The target was a DUF4258 domain-containing protein from Flavobacteriaceae.

Target sequence: MKYILNYKRSPHFEERLRARHIDPFLVSLCLGKGVAVPKRSQRVEFTLSKECIMNAIRQGYILAGDCLCITSLTVVTKRRMLITVFAKFGDTGIAN

Starting nanobody, numbered sequentially along the chain: QVQLVESGGGLVQAGGSLRLSCAASGSISSNYLMGWYRQAPGKQRELVATIDSGGSTYYADSVKGRFTISRDNAKNTVYLQMNSLKPEDTAVYYCRHGEEVGGDFSSYWGQGTQVTVSS

In silico complex, binder last:
Amino acid sequence: MKYILNYKRSPHFEERLRARHIDPFLVSLCLGKGVAVPKRSQRVEFTLSKECIMNAIRQGYILAGDCLCITSLTVVTKRRMLITVFAKFGDTGIAN
Amino acid sequence: QVQLVESGGGLVQAGGSLRLSCAASGSISSNYLMGWYRQAPGKQRELVATIDSGGSTYYADSVKGRFTISRDNAKNTVYLQMNSLKPEDTAVYYCRHGEEVGGDFSSYWGQGTQVTVSS
Repeated sequence: MKYILNYKRSPHFEERLRARHIDPFLVSLCLGKGVAVPKRSQRVEFTLSKECIMNAIRQGYILAGDCLCITSLTVVTKRRMLITVFAKFGDTGIAN
Repeated sequence: QVQLVESGGGLVQAGGSLRLSCAASGSISSNYLMGWYRQAPGKQRELVATIDSGGSTYYADSVKGRFTISRDNAKNTVYLQMNSLKPEDTAVYYCRHGEEVGGDFSSYWGQGTQVTVSS
């Protein structure tokens, strides 16, 4: 099993990453700058807010084109494994 | 501080191949994410491929099956093998290095190397 920045990738995480066309650098940013909320069963949810995403675009850490409709990104971990990733989208209707 | 030097770009006929190299120097973390992006004239810079320190890769759909990202840990160098090149692959290709140091994520860009695919 392989990983991003000290996390191993589960098969489910890899499928979600590819299916949703999420830039792996955005996952790395979420793990470093996202708000961590511990959950049951040793899970942690790391969430990037819209404000953090917009700031990262302004600073050149991520590309604006893929992030214009994303209002948050959540990466779910269990210990040192990436379990899944999901994004919330805004009301543009064009780039969902 | 990390410096990135891309090389291997050039002019090539459609159907041909090129191998890009990205050598990283300076203080290199063992925990990293490296990638290739490209920007064609008048277009936004787009992700092409990534590789992390564990060897996991990610490819844009437009290049999957044609491009292969790899690394040589001893040389701190990441490669992009580009096969079956098409005119639409014409772009400036940029190397990107990301790493975590002391809980902070830092990212660096190379200056870019031109790839031109003639029909």

All structures and outcomes here were computed from predicted complexes, not measured.

## Mutant 1

With L33->K, G35->E and S53->D, the nanobody ranked far worse than the starting incumbent. It had no reliable pose. Binder L33 in CDR1 had packed on target P24 and F25, a nonpolar patch that probably disfavors lysine, though three new charges arrived together.

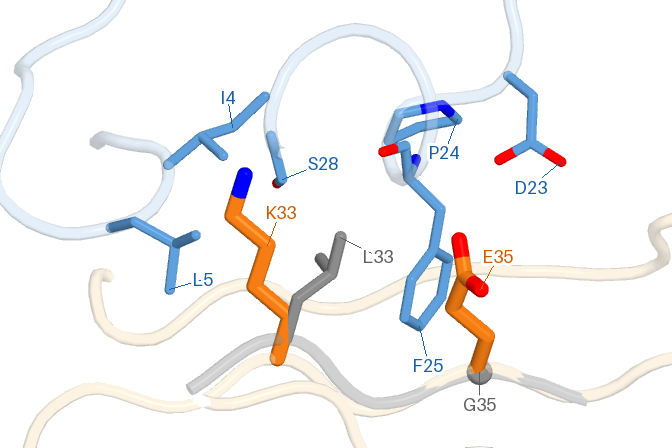
L33->K and G35->E laid onto the earlier pose near target P24 and F25, with old side chains gray, new ones orange and target residues blue. The close-ups each come from a single predicted structure, whose polar contacts are dashed; the text goes by what most predictions agree on, which may be fewer bonds.

## Mutant 2

D52->A and R96->A ranked far worse, leaving the pose uncertain. Alanine could replace neither the CDR2 salt bridge from D52 to target R9 nor the CDR3 packing of R96 on target F25 and Y61.

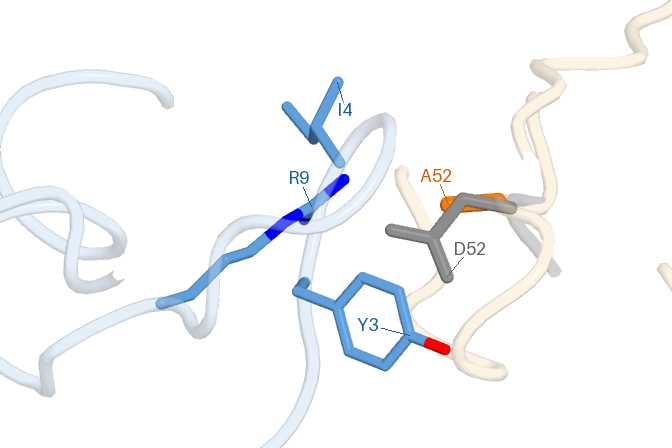
D52->A laid onto the earlier pose near target Y3, I4 and R9.

## Mutant 3

Combining T57->E, G98->I and E100->F gave a far worse rank and no dependable pose. The original residues had only grazed target R9, F25 and L5, respectively, so lost contacts explained little.

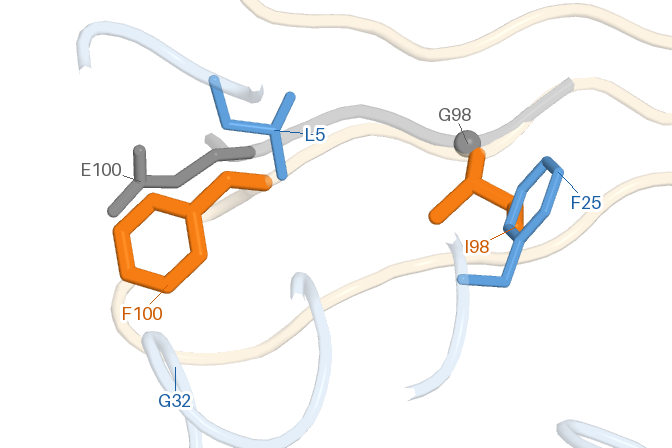
E100->F and G98->I laid onto the earlier pose near target L5, F25 and G32.

## Mutant 4

L33->Q, D52->E and G98->R ranked far worse, with placement unresolved. Glutamate kept the charge that had paired with target R9, but the other two changes brought polar groups toward target F25, a plausible mismatch.

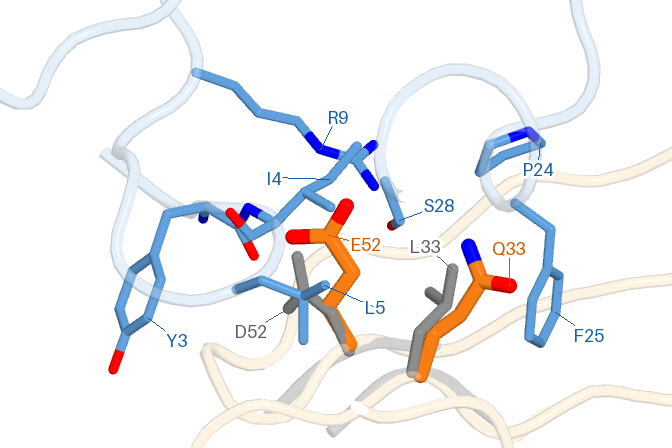
D52->E and L33->Q laid onto the earlier pose near target R9, P24 and F25.

## Mutant 5

The mutant carrying Y32->F, R96->S and S107->N ranked far worse and found no convincing pose. Binder R96 and S107 had both packed on target Y61, so disturbing that contact may have mattered more than altering the peripheral Y32.

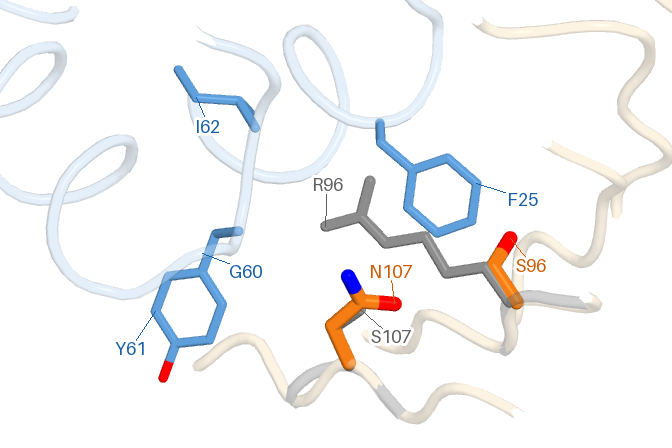
S107->N and R96->S laid onto the earlier pose near target F25 and Y61.

## Mutant 6

G35->I, G55->Y and R96->L ranked far worse, without a trustworthy pose. Every mutant lacking R96 had now fared this way, suggesting a need for its long side chain beside target F25 and Y61. Filling two glycine positions could also have caused crowding.

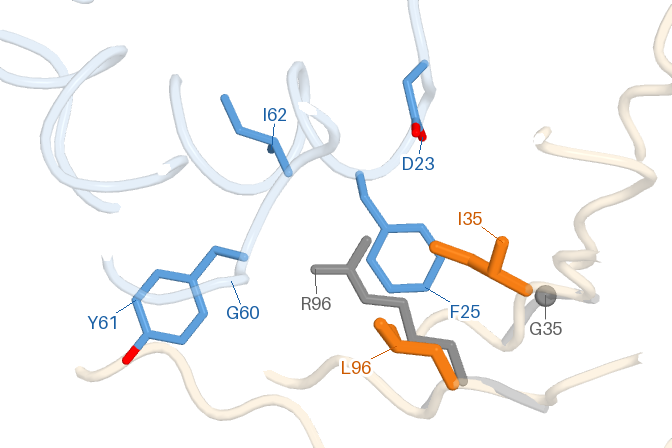
R96->L and G35->I laid onto the earlier pose near target F25 and Y61.

## Mutant 7

L33->I and G54->L ranked far better and became the incumbent. Binder I33 retained target P24 and F25 and added L5. In CDR2, L54 packed along the target loop at N6, Y7 and K8, where glycine had merely brushed K2 and Y3. Binder S53 gained a hydrogen bond to target N6, while D52 lost one to the target I4 backbone. Broader loop coverage probably helped, but neither change was isolated.

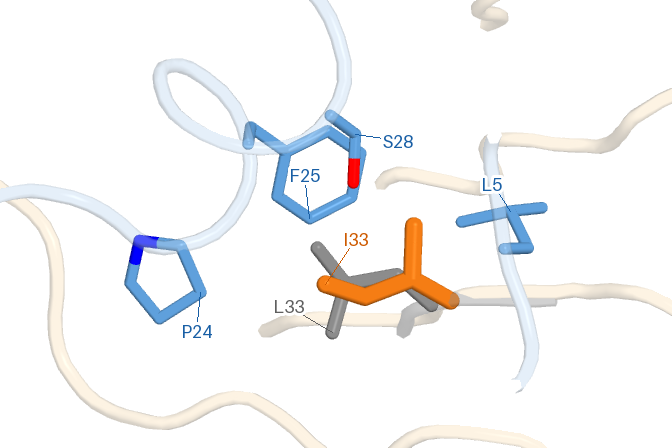
L33->I beside target L5, P24, F25 and S28.

## Mutant 8

Adding M34->Y and G98->F made the rank far worse and the pose unreliable. Both original residues had scarcely reached target F25, and there may have been no room for two rings.

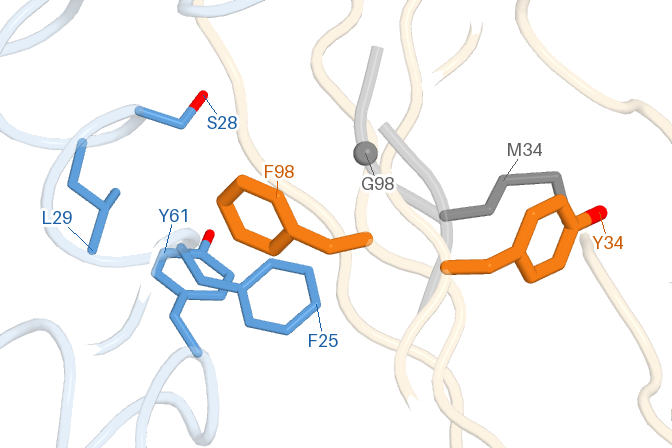
G98->F and M34->Y near target F25, S28, L29 and Y61.

## Mutant 9

M34->T, S56->Y and E100->F ranked better, and all three were carried forward. Binder Y56 extended packing from target R9 to K8 and hydrogen-bonded to the R9 backbone. In CDR3, F100 gave up a hydrogen bond to the target I4 backbone but packed on I4, S28, L31 and G32, a largely nonpolar surface suited to a ring. Binder T34 made no lasting contact. The aromatics were the likelier contributors, and F100 alone evidently had not doomed mutant 3.

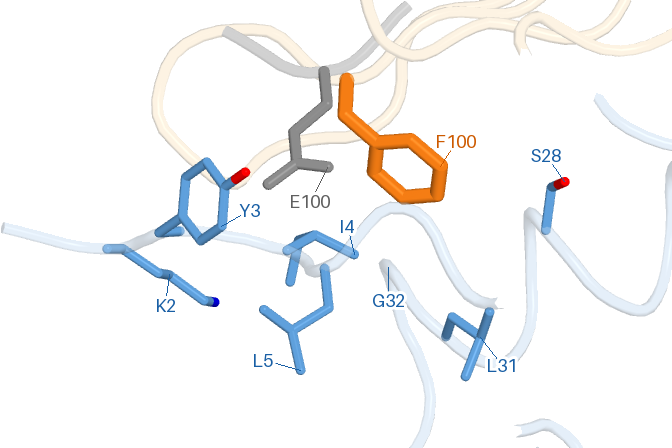
E100->F beside target I4, S28, L31 and G32.

## Mutant 10

I33->R, D52->G and Y56->R ranked far worse than the new incumbent, with no settled pose. They removed the acid paired with target R9 and put positive charges near target R9 and F25, probably unfavorable at both sites.

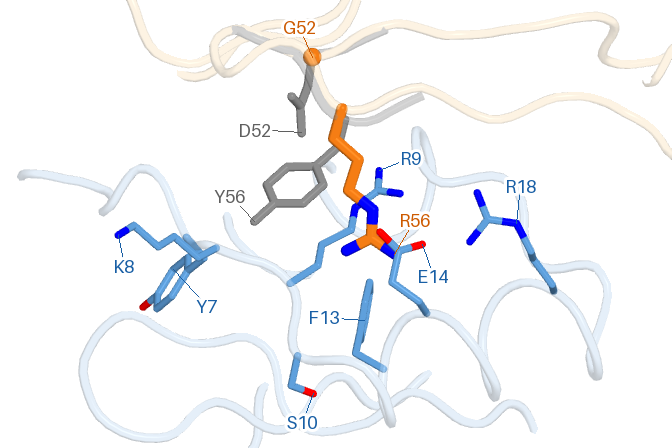
Y56->R and D52->G laid onto the earlier pose near target K8 and R9.

## Mutant 11

S107->T alone ranked better and became the incumbent. Binder T107 kept target F25 but left Y61. Framework Y37 gained packing on target F25 and I62, and binder N31 bonded to the target L5 backbone, while F100 lost target L31 and G32. The added methyl group may have subtly reseated the interface.

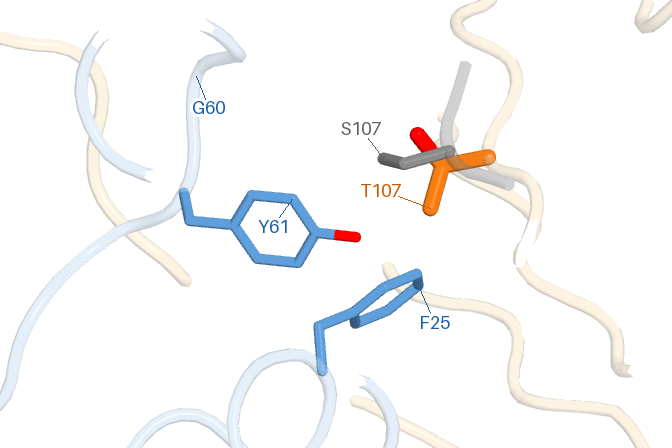
S107->T beside target F25, G60 and Y61.

## Mutant 12

A worse rank followed Y56->S, Y58->F and T107->A. Binder S56 lost target K8 and the hydrogen bond to the R9 backbone, and F58 lost target R18. Although A107 reached target Y61, the thinner CDR2 contact probably outweighed that.

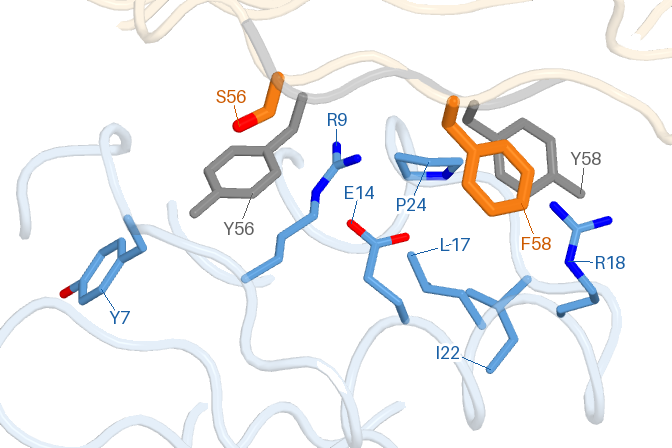
Y58->F and Y56->S near target R9, L17, R18 and P24.

## Mutant 13

F105->L with T107->M ranked about level, so the incumbent stayed. Binder F105 had covered target F25, S28, L29 and Y61, whereas leucine kept only L29. Binder M107 packed on target F25 and Y61, perhaps compensating.

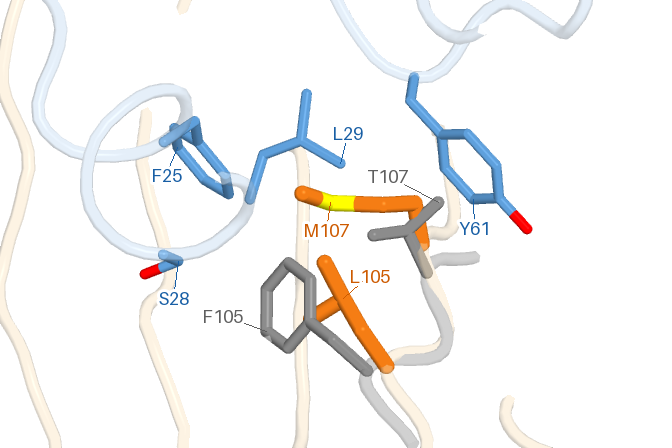
F105->L and T107->M beside target F25, S28, L29 and Y61.

## Mutant 14

On its own, Y58->I ranked far worse. Isoleucine held target L17 and P24 but lost R18, and the binder T57 backbone lost its hydrogen bond to target R9. Phenylalanine had also lost R18 in mutant 12 with a milder drop, hinting that a flat ring mattered here.

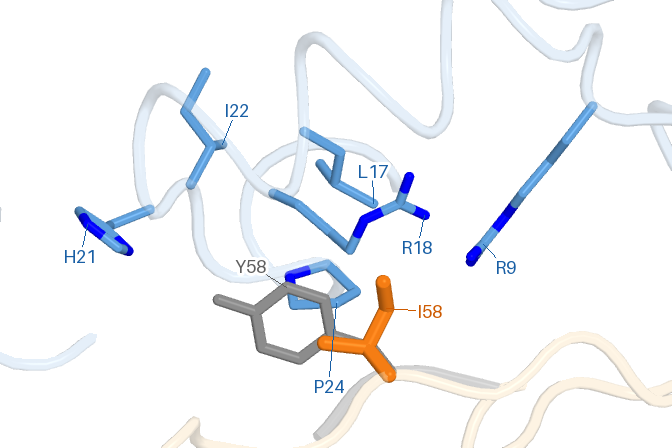
Y58->I beside target L17, R18 and P24.

## Mutant 15

T50->K and Y56->W ranked far worse. The pose changed: binder K50 left target P24 and bonded to the target Y61 backbone, while W56 traded target K8 and the R9 backbone bond for E14, L17, P24 and F25. The larger residues may not have fit the earlier arrangement.

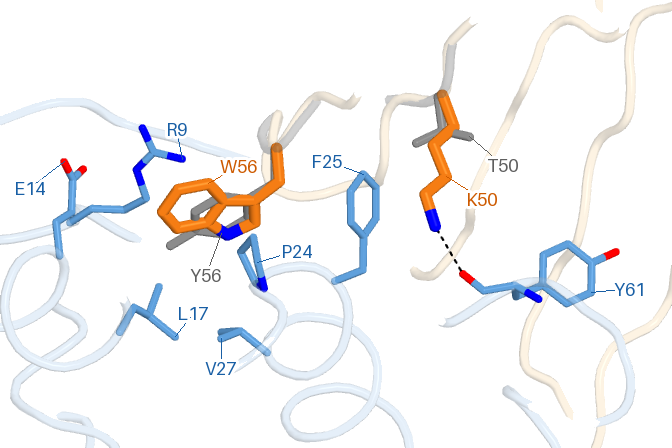
Y56->W and T50->K near target R9, L17, F25 and Y61, with the old binder laid onto the new pose.

## Mutant 16

Together, I33->L, D104->E and T107->S ranked far worse. Binder L33 still packed on target P24 and F25, and E104 gained a salt bridge to target K33, but S107 only skimmed F25. Reversing the favorable threonine change probably contributed, though the contacts did not explain so large a fall.

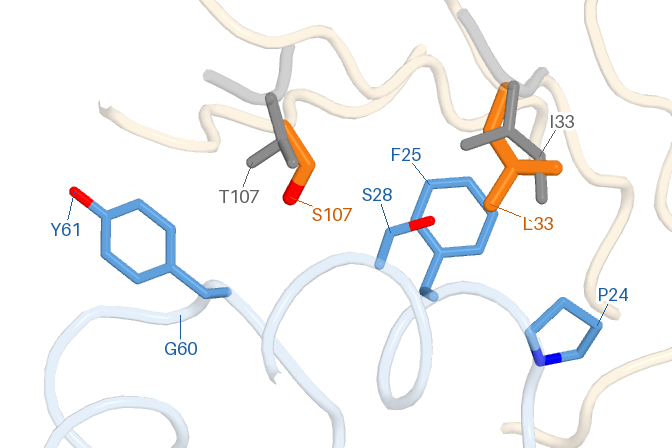
I33->L and T107->S near target P24, F25 and Y61.

## Mutant 17

The single change L54->Y ranked far worse. Tyrosine kept target N6 and K8 and added Y7, but binder Y37 lost target I62 and F105 lost target Y61. The ring may have shifted the binder at the expense of these distant contacts.

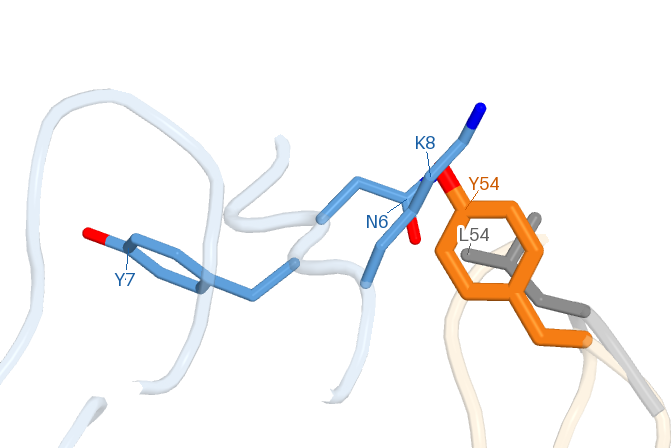
L54->Y beside target N6, Y7 and K8.

## Mutant 18

Y56->F and G103->W gave a far worse rank. Lacking the hydroxyl, binder F56 lost the bond to the target R9 backbone and moved from K8 toward E14 and L17. In CDR3, W103 packed on target M1 and K2 in place of glycine's backbone hydrogen bond to K2. Either loss could have been responsible.

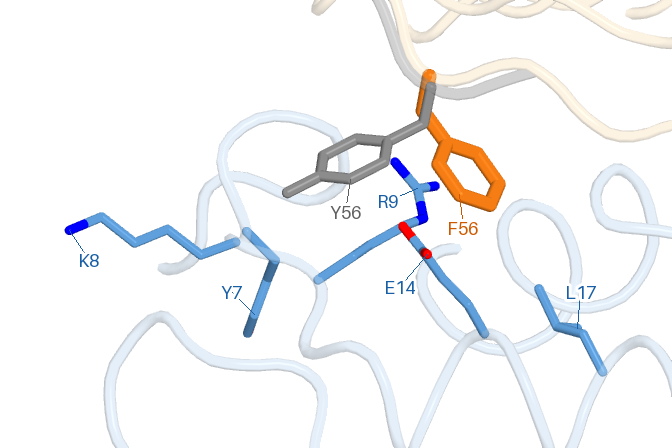
Y56->F near target K8, R9, E14 and L17.

## Mutant 19

G98->R and G103->F ranked far worse, and no credible pose emerged. Binder G98 had lain near target F25, and G103 had bonded to the target K2 backbone. CDR3 may have needed these glycines for clearance or loop shape.

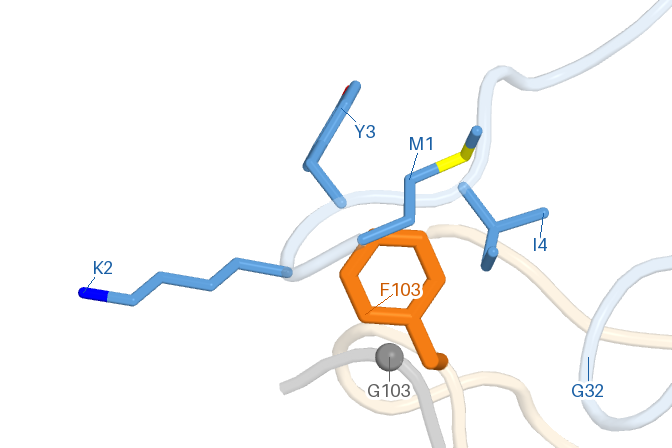
G103->F laid onto the earlier pose near target M1 and K2.

## What the predictions favor

Mutant 11 was the best overall, ranking far better than the start with a confidently predicted interface. It carried L33->I, M34->T, G54->L, S56->Y, E100->F and S107->T.

Final sequence: QVQLVESGGGLVQAGGSLRLSCAASGSISSNYITGWYRQAPGKQRELVATIDSLGYTYYADSVKGRFTISRDNAKNTVYLQMNSLKPEDTAVYYCRHGEFVGGDFSTYWGQGTQVTVSS

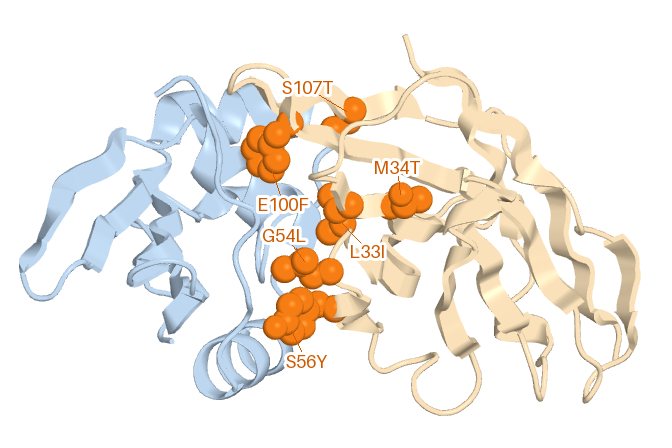
The final complex, with the target pale blue, the binder pale orange and side chains differing from the start as orange spheres.

The predictions favored enclosing target P24 and F25 with compact binder residues I33, T50 and T107, backed by Y37, the long R96 side chain and F105. The F105 ring appeared dispensable when paired with methionine at 107. Binder F100 added aromatic packing on target I4 and S28.

Along the target loop from N6 to R9, they favored leucine over tyrosine at binder position 54, and tyrosine at 56, the only residue tried there that bonded to the R9 backbone in the improved designs. Binder Y58 supplied a ring against target L17, R18 and P24. Single changes directly supported L54, Y58 and T107; the other preferences rested on combinations or modelled contacts.

The predictions argued against polar or charged residues at binder position 33, lysine at 50, shortening R96, and replacing the glycines at 35, 98 and 103, although each was tested only alongside other changes. An extra contact or salt bridge did not reliably improve the rank.